# Designing a minibinder against a glutamine amidotransferase domain

The surface this binder covers consists of a β-strand, the largely nonpolar helix faces on either side of it, and loops carrying charged and aromatic side chains. It belongs to a type 1 glutamine amidotransferase domain-containing protein from Pseudomonadota.

Target sequence: MWDFVNNTELSRIVRAMYENNDIISAVCHGPAGLINVKLSNGENLIKGRRLTGFTAEEEVSRQYDKIVPFELEDALKKGGARFEQAPIFENNVVVDGRLITGQNPASATALGEAVVNALQVGTR

Starting binder sequence: MSLFELIFKAISKEDPDVPPNPFDEPDILGGVLAVFELPEKNKDKKIVIGFVYLYIEEEGKKTKIYYYELLYDLEKNEVKVLKSKKLK

Predicted starting complex, target first:
Amino acid sequence: MWDFVNNTELSRIVRAMYENNDIISAVCHGPAGLINVKLSNGENLIKGRRLTGFTAEEEVSRQYDKIVPFELEDALKKGGARFEQAPIFENNVVVDGRLITGQNPASATALGEAVVNALQVGTR
Amino acid sequence: MSLFELIFKAISKEDPDVPPNPFDEPDILGGVLAVFELPEKNKDKKIVIGFVYLYIEEEGKKTKIYYYELLYDLEKNEVKVLKSKKLK
Repeated sequence: MWDFVNNTELSRIVRAMYENNDIISAVCHGPAGLINVKLSNGENLIKGRRLTGFTAEEEVSRQYDKIVPFELEDALKKGGARFEQAPIFENNVVVDGRLITGQNPASATALGEAVVNALQVGTR
Repeated sequence: MSLFELIFKAISKEDPDVPPNPFDEPDILGGVLAVFELPEKNKDKKIVIGFVYLYIEEEGKKTKIYYYELLYDLEKNEVKVLKSKKLK
């Protein structure tokens, strides 16, 4: 988990793509890769952004809180994100411009549809 | 078939060692981070994707990171793998 959160090569790719107006999407624990991404202005990519990911309640329900070395929801909130959640294992996709996130595996179909819609609209 | 299902189908065909699709097997611990390159001047319906698959195994003791560069054809709704590598 820490190898993903602290991966500097990944963070550079995400920053470069985001600052080039590309679409960033993540689902489940994937939003962990956004936590340490800093933009050229020195601020966290996620600061003030609406997003979701695998919730603390979902981690407890699956007993992952004893396995995963940190809570994703808490880390995202501490990074400045406006974390939005639905009830556990329900579909939830949050679209905030070019940042499009899904809560859990049940969100995958809707997440894909949101990304395709954003790609078809072109620029935002 | 949804975009992420298309992606995992293409990945599984190209890389048979990739872990099972987390959306078909809800007990899999992990997630996806993906970046979709928008064409700036747009006749091009082919989208380059940087796709990172995070897979956690052995009850959280091992993290595996798979990176793929993909080509998504919006008109045909088809994905193919351009590059793959395993990140640590």

The 88-residue binder pairs its first strand with target residues 23–29 and rests its helix against target L111, G112, V115 and V116. All structures and binding effects here are computed, not measured. Each step mutates the baseline, the best design so far, and is compared with it. Residues belong to the binder unless assigned to the target.

## The first strand and its approach

Step 1 combines D27Y, L29R and Y55F, and predicted affinity increases. Y27 gives up the aspartate's salt bridge with target R62. At the start of the first strand, L29 only packed against target Y64 and V68, whereas R29 forms a salt bridge with target E59, hydrogen-bonds to the backbone of target V68 and lies against target M1, H29 and Y64. On the second strand, F55 meets target M1, F4 and H29, where tyrosine had no lasting contact. Either new set of contacts could explain the gain. All three mutations enter the baseline.

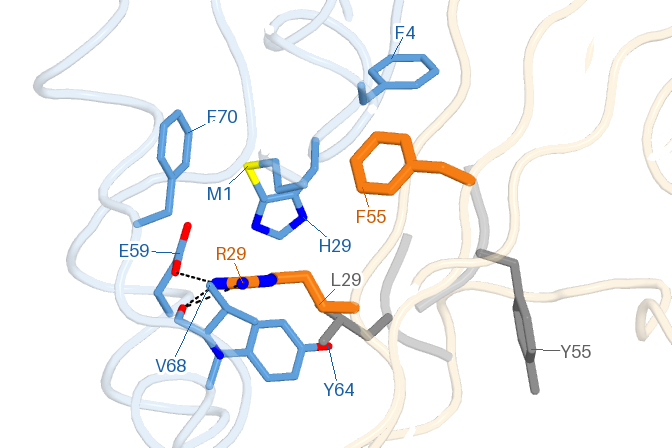
L29R and Y55F near target M1, F4, H29, E59 and Y64, with old side chains gray, new ones orange and target residues blue. In every panel, a dashed line is a polar contact in that particular model; the text counts only contacts that most of the models share.

In step 2, R29D with A34Q is predicted to be harmful. The short aspartate loses the arginine's contacts and only grazes target R62; its negative charge probably suits the neighborhood of target E59 poorly. Q34 keeps its backbone pairing with target S25 and adds packing there, but the binder shifts position. The baseline stands.

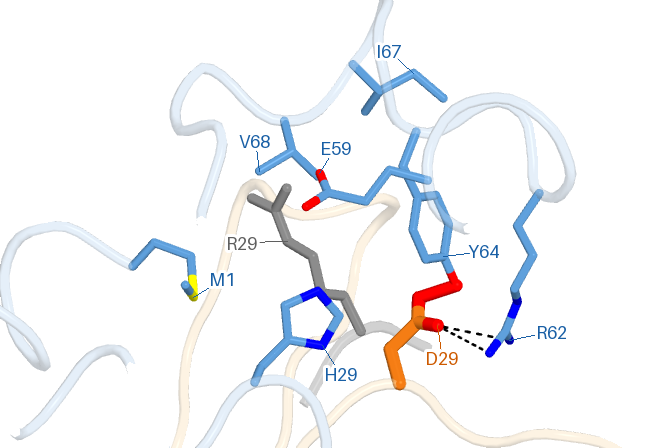
R29D with target H29, E59, R62 and Y64.

## The helix and surrounding loops

Step 3 introduces L3V, E37W and I65M, and predicted affinity decreases sharply. In the helix, valine still touches target G112 and V116 but no longer reaches target V115. Loop residue W37 exchanges an unfavorable closeness to the acidic target D22 for packing on target M17, while M65 keeps target F4 and loses target D3. Poorer helix packing is a plausible cause, though not an isolated one. None is kept.

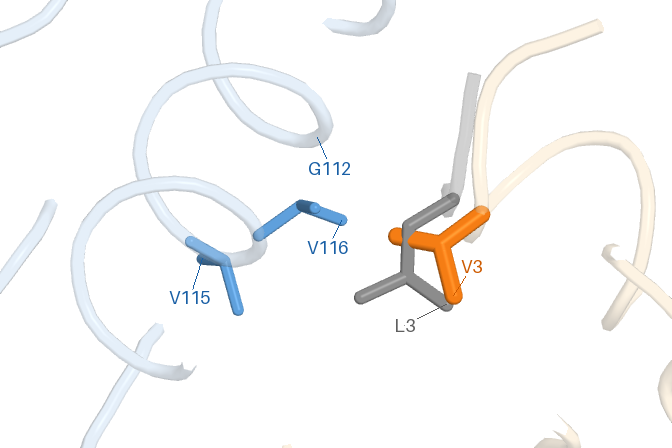
L3V against target G112, V115 and V116.

E25S and E57P, in step 4, are also predicted to be harmful. Loop position 25 has only marginal contact before and after. On the second strand, E57 packed on target M1 and hydrogen-bonded to its backbone; proline does neither, and may also distort the strand. Both are discarded.

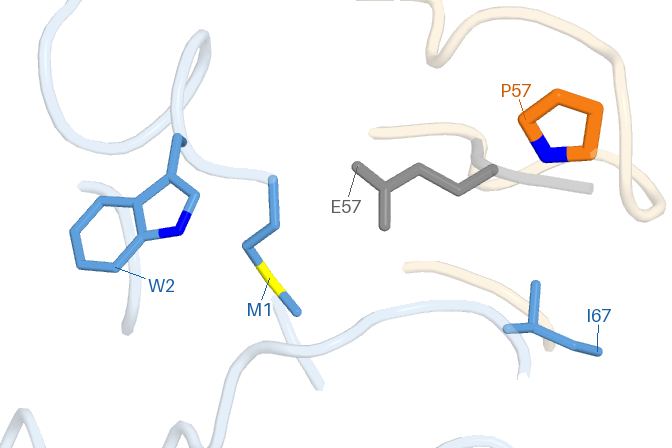
E57P near target M1, W2 and I67.

## Side chains along the sheet and helix

Step 5 pairs V35A with I49K and is predicted to be helpful. In the first strand, alanine retains the valine's contact with target M17 but leaves target I24. Position 49 has no persistent contact as either residue. A backbone hydrogen bond appears between P26 and target Y64, but the local contacts do not explain the gain. Both mutations join the baseline.

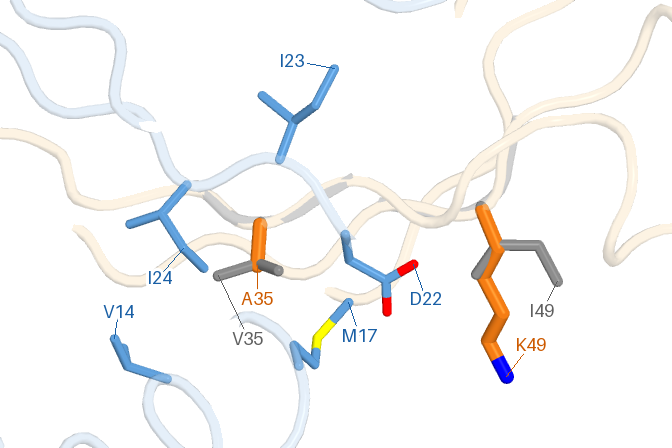
V35A and I49K, shown with target M17, I23 and I24.

With F8Y and Y27L in step 6, predicted affinity is essentially unchanged. Y8, in the helix, just brushes target V27 and A108, and L27 loses the tyrosine's faint touch on target I67. Neither side chain appears to contribute much, and the baseline is retained.

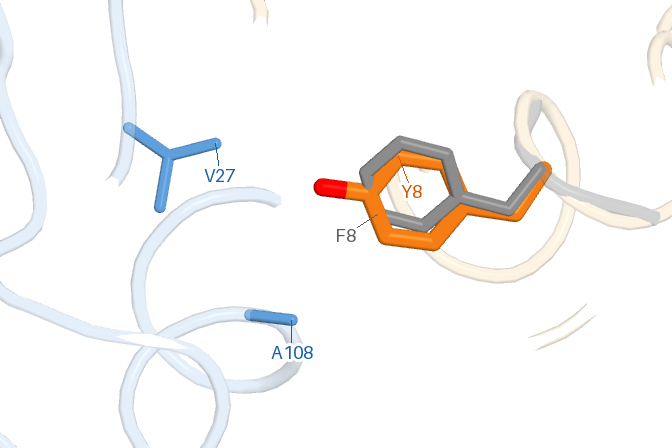
F8Y near target V27 and A108.

Step 7 makes F4Y, G31S and P39V, and predicted affinity decreases. Y4 still packs on target L111 and G112, but now hydrogen-bonds to target S25 instead of packing on it. S31 adds a hydrogen bond to the backbone of target H29, and V39 loses the proline's contact with target T123. The new bonds may not repay the cost of removing hydroxyl groups from water. The mutations are dropped.

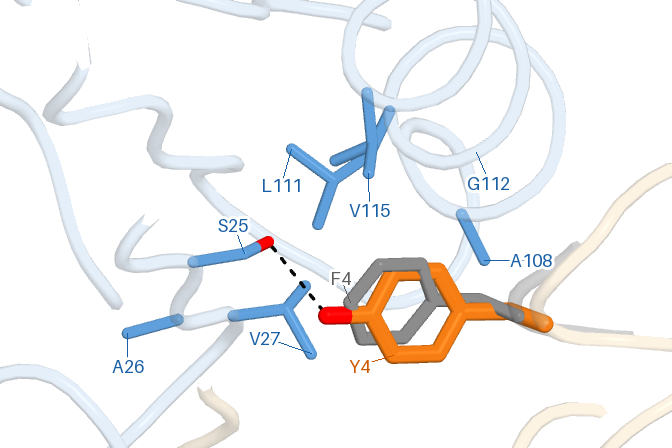
F4Y among target S25, L111 and G112.

The mutations of step 8, V32I, P39Y and F55L, are predicted to be harmless. I32 preserves backbone pairing with target V27, and Y39 trades target T123 for a glancing contact with target L119. L55 loses target H29 but still covers target M1 and F4, suggesting that a nonpolar side chain can serve here without a ring. With no gain, the baseline stays.

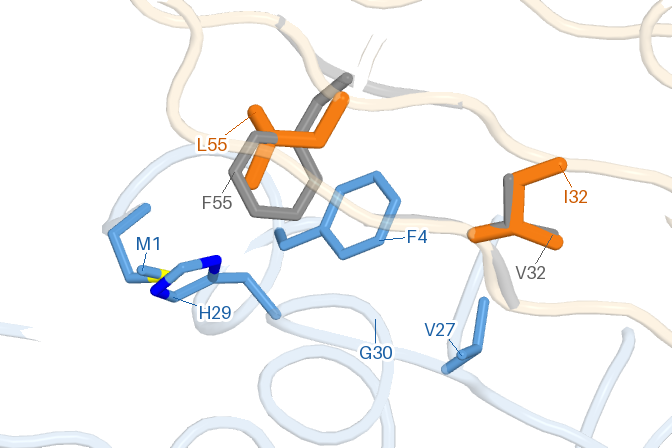
F55L and V32I with target M1, F4, V27 and H29.

Step 9 combines F4H, K41F and K88H, which together are predicted to be harmful. The more polar H4 leaves target S25, L111 and G112 and packs only on target A108. Replacing the lysines removes two salt bridges, from K41 to target D22 and from the terminal K88 to target D3, plus K41's hydrogen bond to target N20. Any of these losses could matter, and the set is rejected.

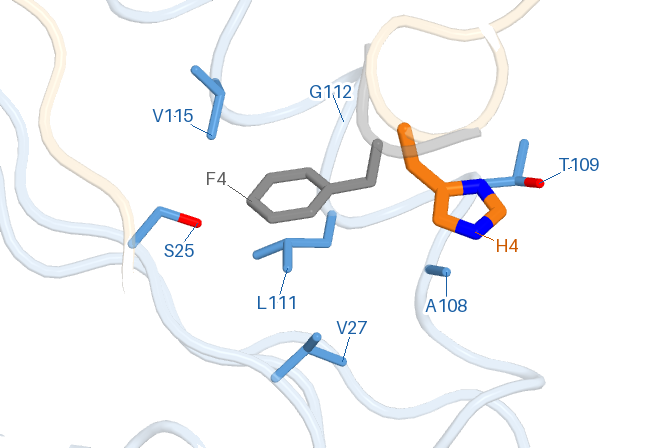
F4H near target S25, A108, L111 and G112.

## Around the target's N-terminus and central strand

Predicted affinity decreases in step 10, with R29L, V32N and E57L. L29 packs on target H29, Y64, I67 and V68, but cannot make the arginine's salt bridge or side-chain hydrogen bonds. L57 likewise exchanges the hydrogen bond to target M1 for nonpolar contacts, while N32 keeps its strand pairing. Packing seems a poor substitute for these polar interactions, and the baseline is unchanged.

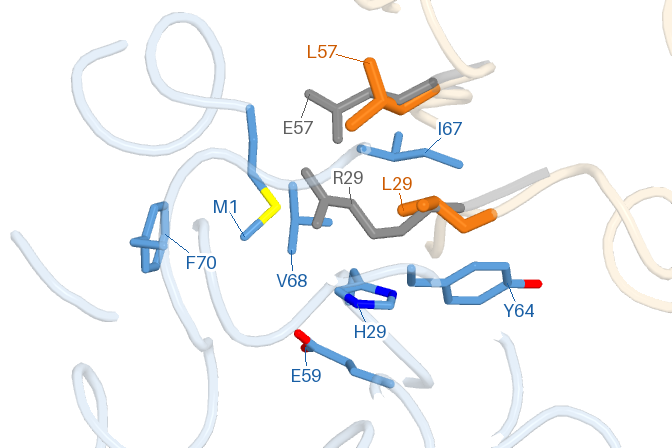
R29L and E57L with target M1, E59, Y64, I67 and V68.

Step 11 brings L3E, F23Y and F55Y, and is predicted to be very harmful. E3 loses target V115 and puts a charge against a nonpolar helix face. Y23 keeps target C28 and P105 but loses a backbone hydrogen bond to target R62. Y55 hydrogen-bonds to the backbone of target M1 and leaves target H29. Since L55 also left that histidine without apparent cost, that loss alone is an unlikely explanation. None is carried forward.

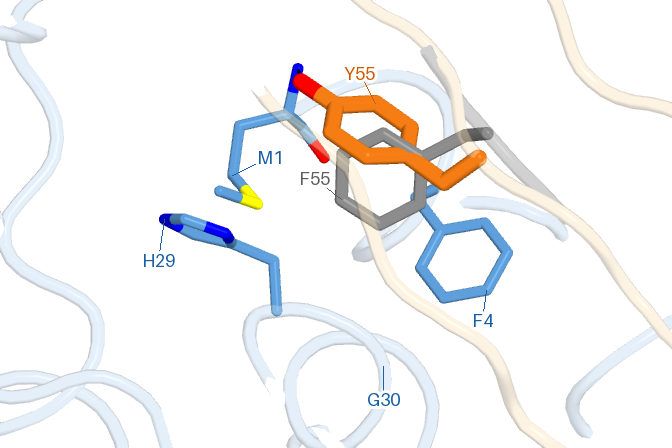
F55Y beside target M1, F4 and H29.

A34P, E40M and L74K make up step 12, where predicted affinity falls steeply. P34 still hydrogen-bonds to target S25 in the model, but proline has no backbone NH to donate and probably strains the paired strand. In the loops, M40 loses a marginal contact, and K74 swaps packing on target Q120 for a hydrogen bond to the backbone of target L119. All are discarded.

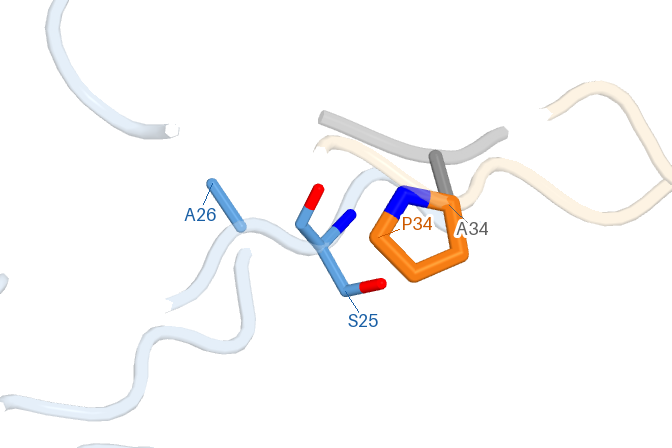
A34P opposite target S25 and A26.

In step 13, L3P, F23V and L54E are predicted to do great harm. Like valine and glutamate, proline at position 3 misses target V115. The smaller V23 holds target P105 but loses target C28 and the backbone bond to target R62. E54 gains contacts with target M1 and F4, although it brings a charge to a nonpolar patch. The baseline stands.

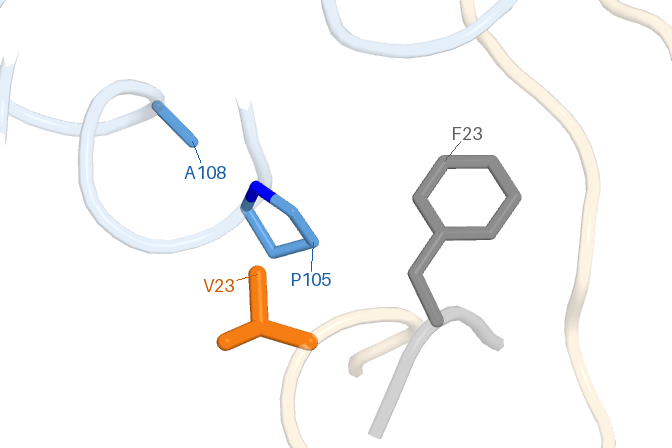
F23V near target P105 and A108, with the old binder superimposed on the new pose.

## The second strand and the ends of the paired strand

Step 14, with P39M, V48I and Y53H, leaves predicted affinity about level. M39 loses target T123, I48 packs on target L119 as valine did, and H53 keeps target F4 and L10 while losing target I13. The lost contacts appear dispensable, but the mutations offer no advantage and are not kept.

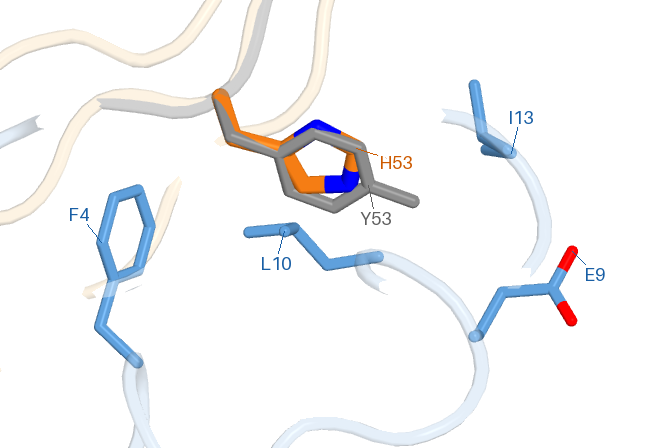
Y53H with target F4, L10 and I13.

F36L and E37L are predicted to be harmless in step 15. L36 keeps its pairing and packing with target I23 and trades target V115 for target L119. L37 leaves target D22 for target M17, as tryptophan did. Relieving that charge repulsion brings no evident benefit in this pair, so the baseline remains.

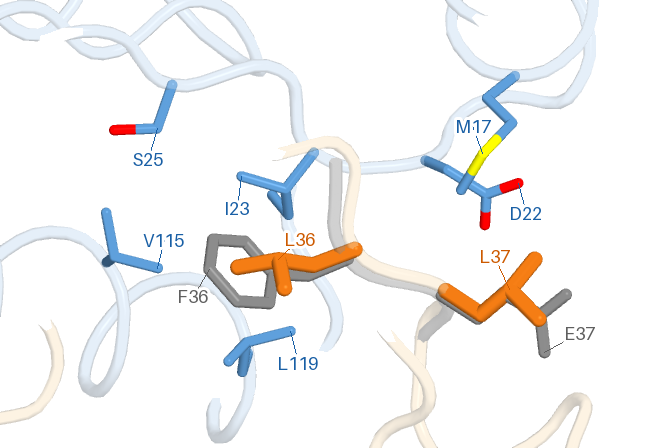
F36L and E37L near target M17, D22, I23, V115 and L119.

Step 16 pairs R29F with V32I, and predicted affinity decreases. F29 packs much as leucine did, again without the salt bridge to target E59 or the arginine's hydrogen bonds. I32 keeps its pairing and adds packing on target V27. Because V32I was tolerated in step 8, losing the arginine is the likelier cause. Neither is adopted.

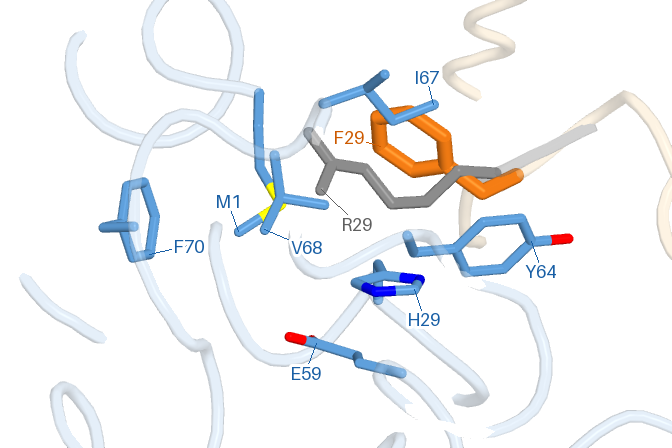
R29F among target H29, E59, Y64, I67 and V68.

Step 17 introduces E14V, G30L and G50I, and is predicted to be helpful. L30 makes the same backbone hydrogen bonds to target H29 as glycine, and positions 14 and 50 have no lasting target contact before or after. Elsewhere, F23, V32 and F36 gain packing while S2, F4 and E5 lose some. Replacing two flexible glycines may steady the binder's strands, though the contacts cannot establish this. All three are kept.

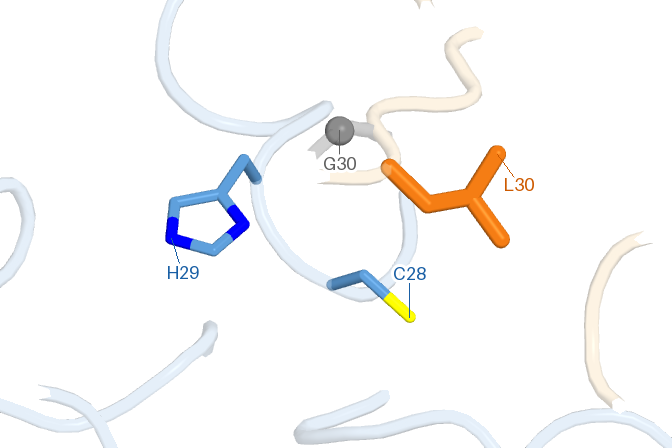
G30L beside target C28 and H29.

## The whole interface

The best design carries E14V, D27Y, L29R, G30L, V35A, I49K, G50I and Y55F. Its predicted affinity is far higher than at the start, and its interface is modelled with confidence.

Final binder sequence: MSLFELIFKAISKVDPDVPPNPFDEPYIRLGVLAAFELPEKNKDKKIVKIFVYLFIEEEGKKTKIYYYELLYDLEKNEVKVLKSKKLK

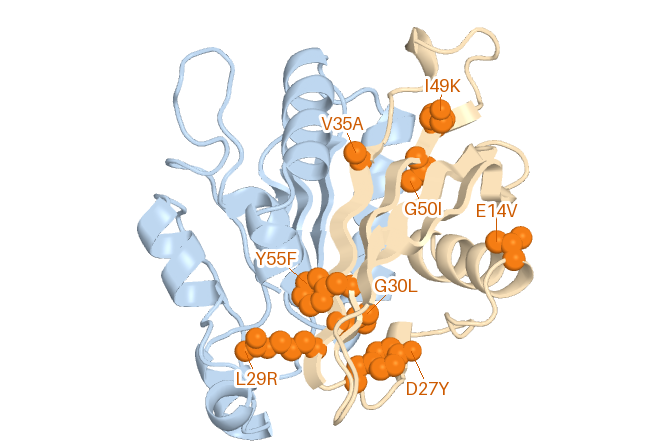
The final complex, with the target pale blue, the binder pale orange and side chains that differ from the start as orange spheres.

The predictions favor a binder that pairs through the backbone of positions 30, 32, 34 and 36 with target H29, V27, S25 and I23. At one end of this strand they favor arginine at 29, which combines packing with hydrogen bonds and a salt bridge to target E59. Around it they favor L3 and F4 against the target helix, F23 against target P105, phenylalanine or leucine at 36 and 55, and E57 bonded to target M1. K41 and K88 may help by meeting target aspartates.

Because mutations came in groups, these individual preferences are inferences. The predictions argue against shortening or charging position 3, making position 4 more polar, putting an acidic or purely nonpolar residue at 29, and placing proline at strand positions 34 or 57.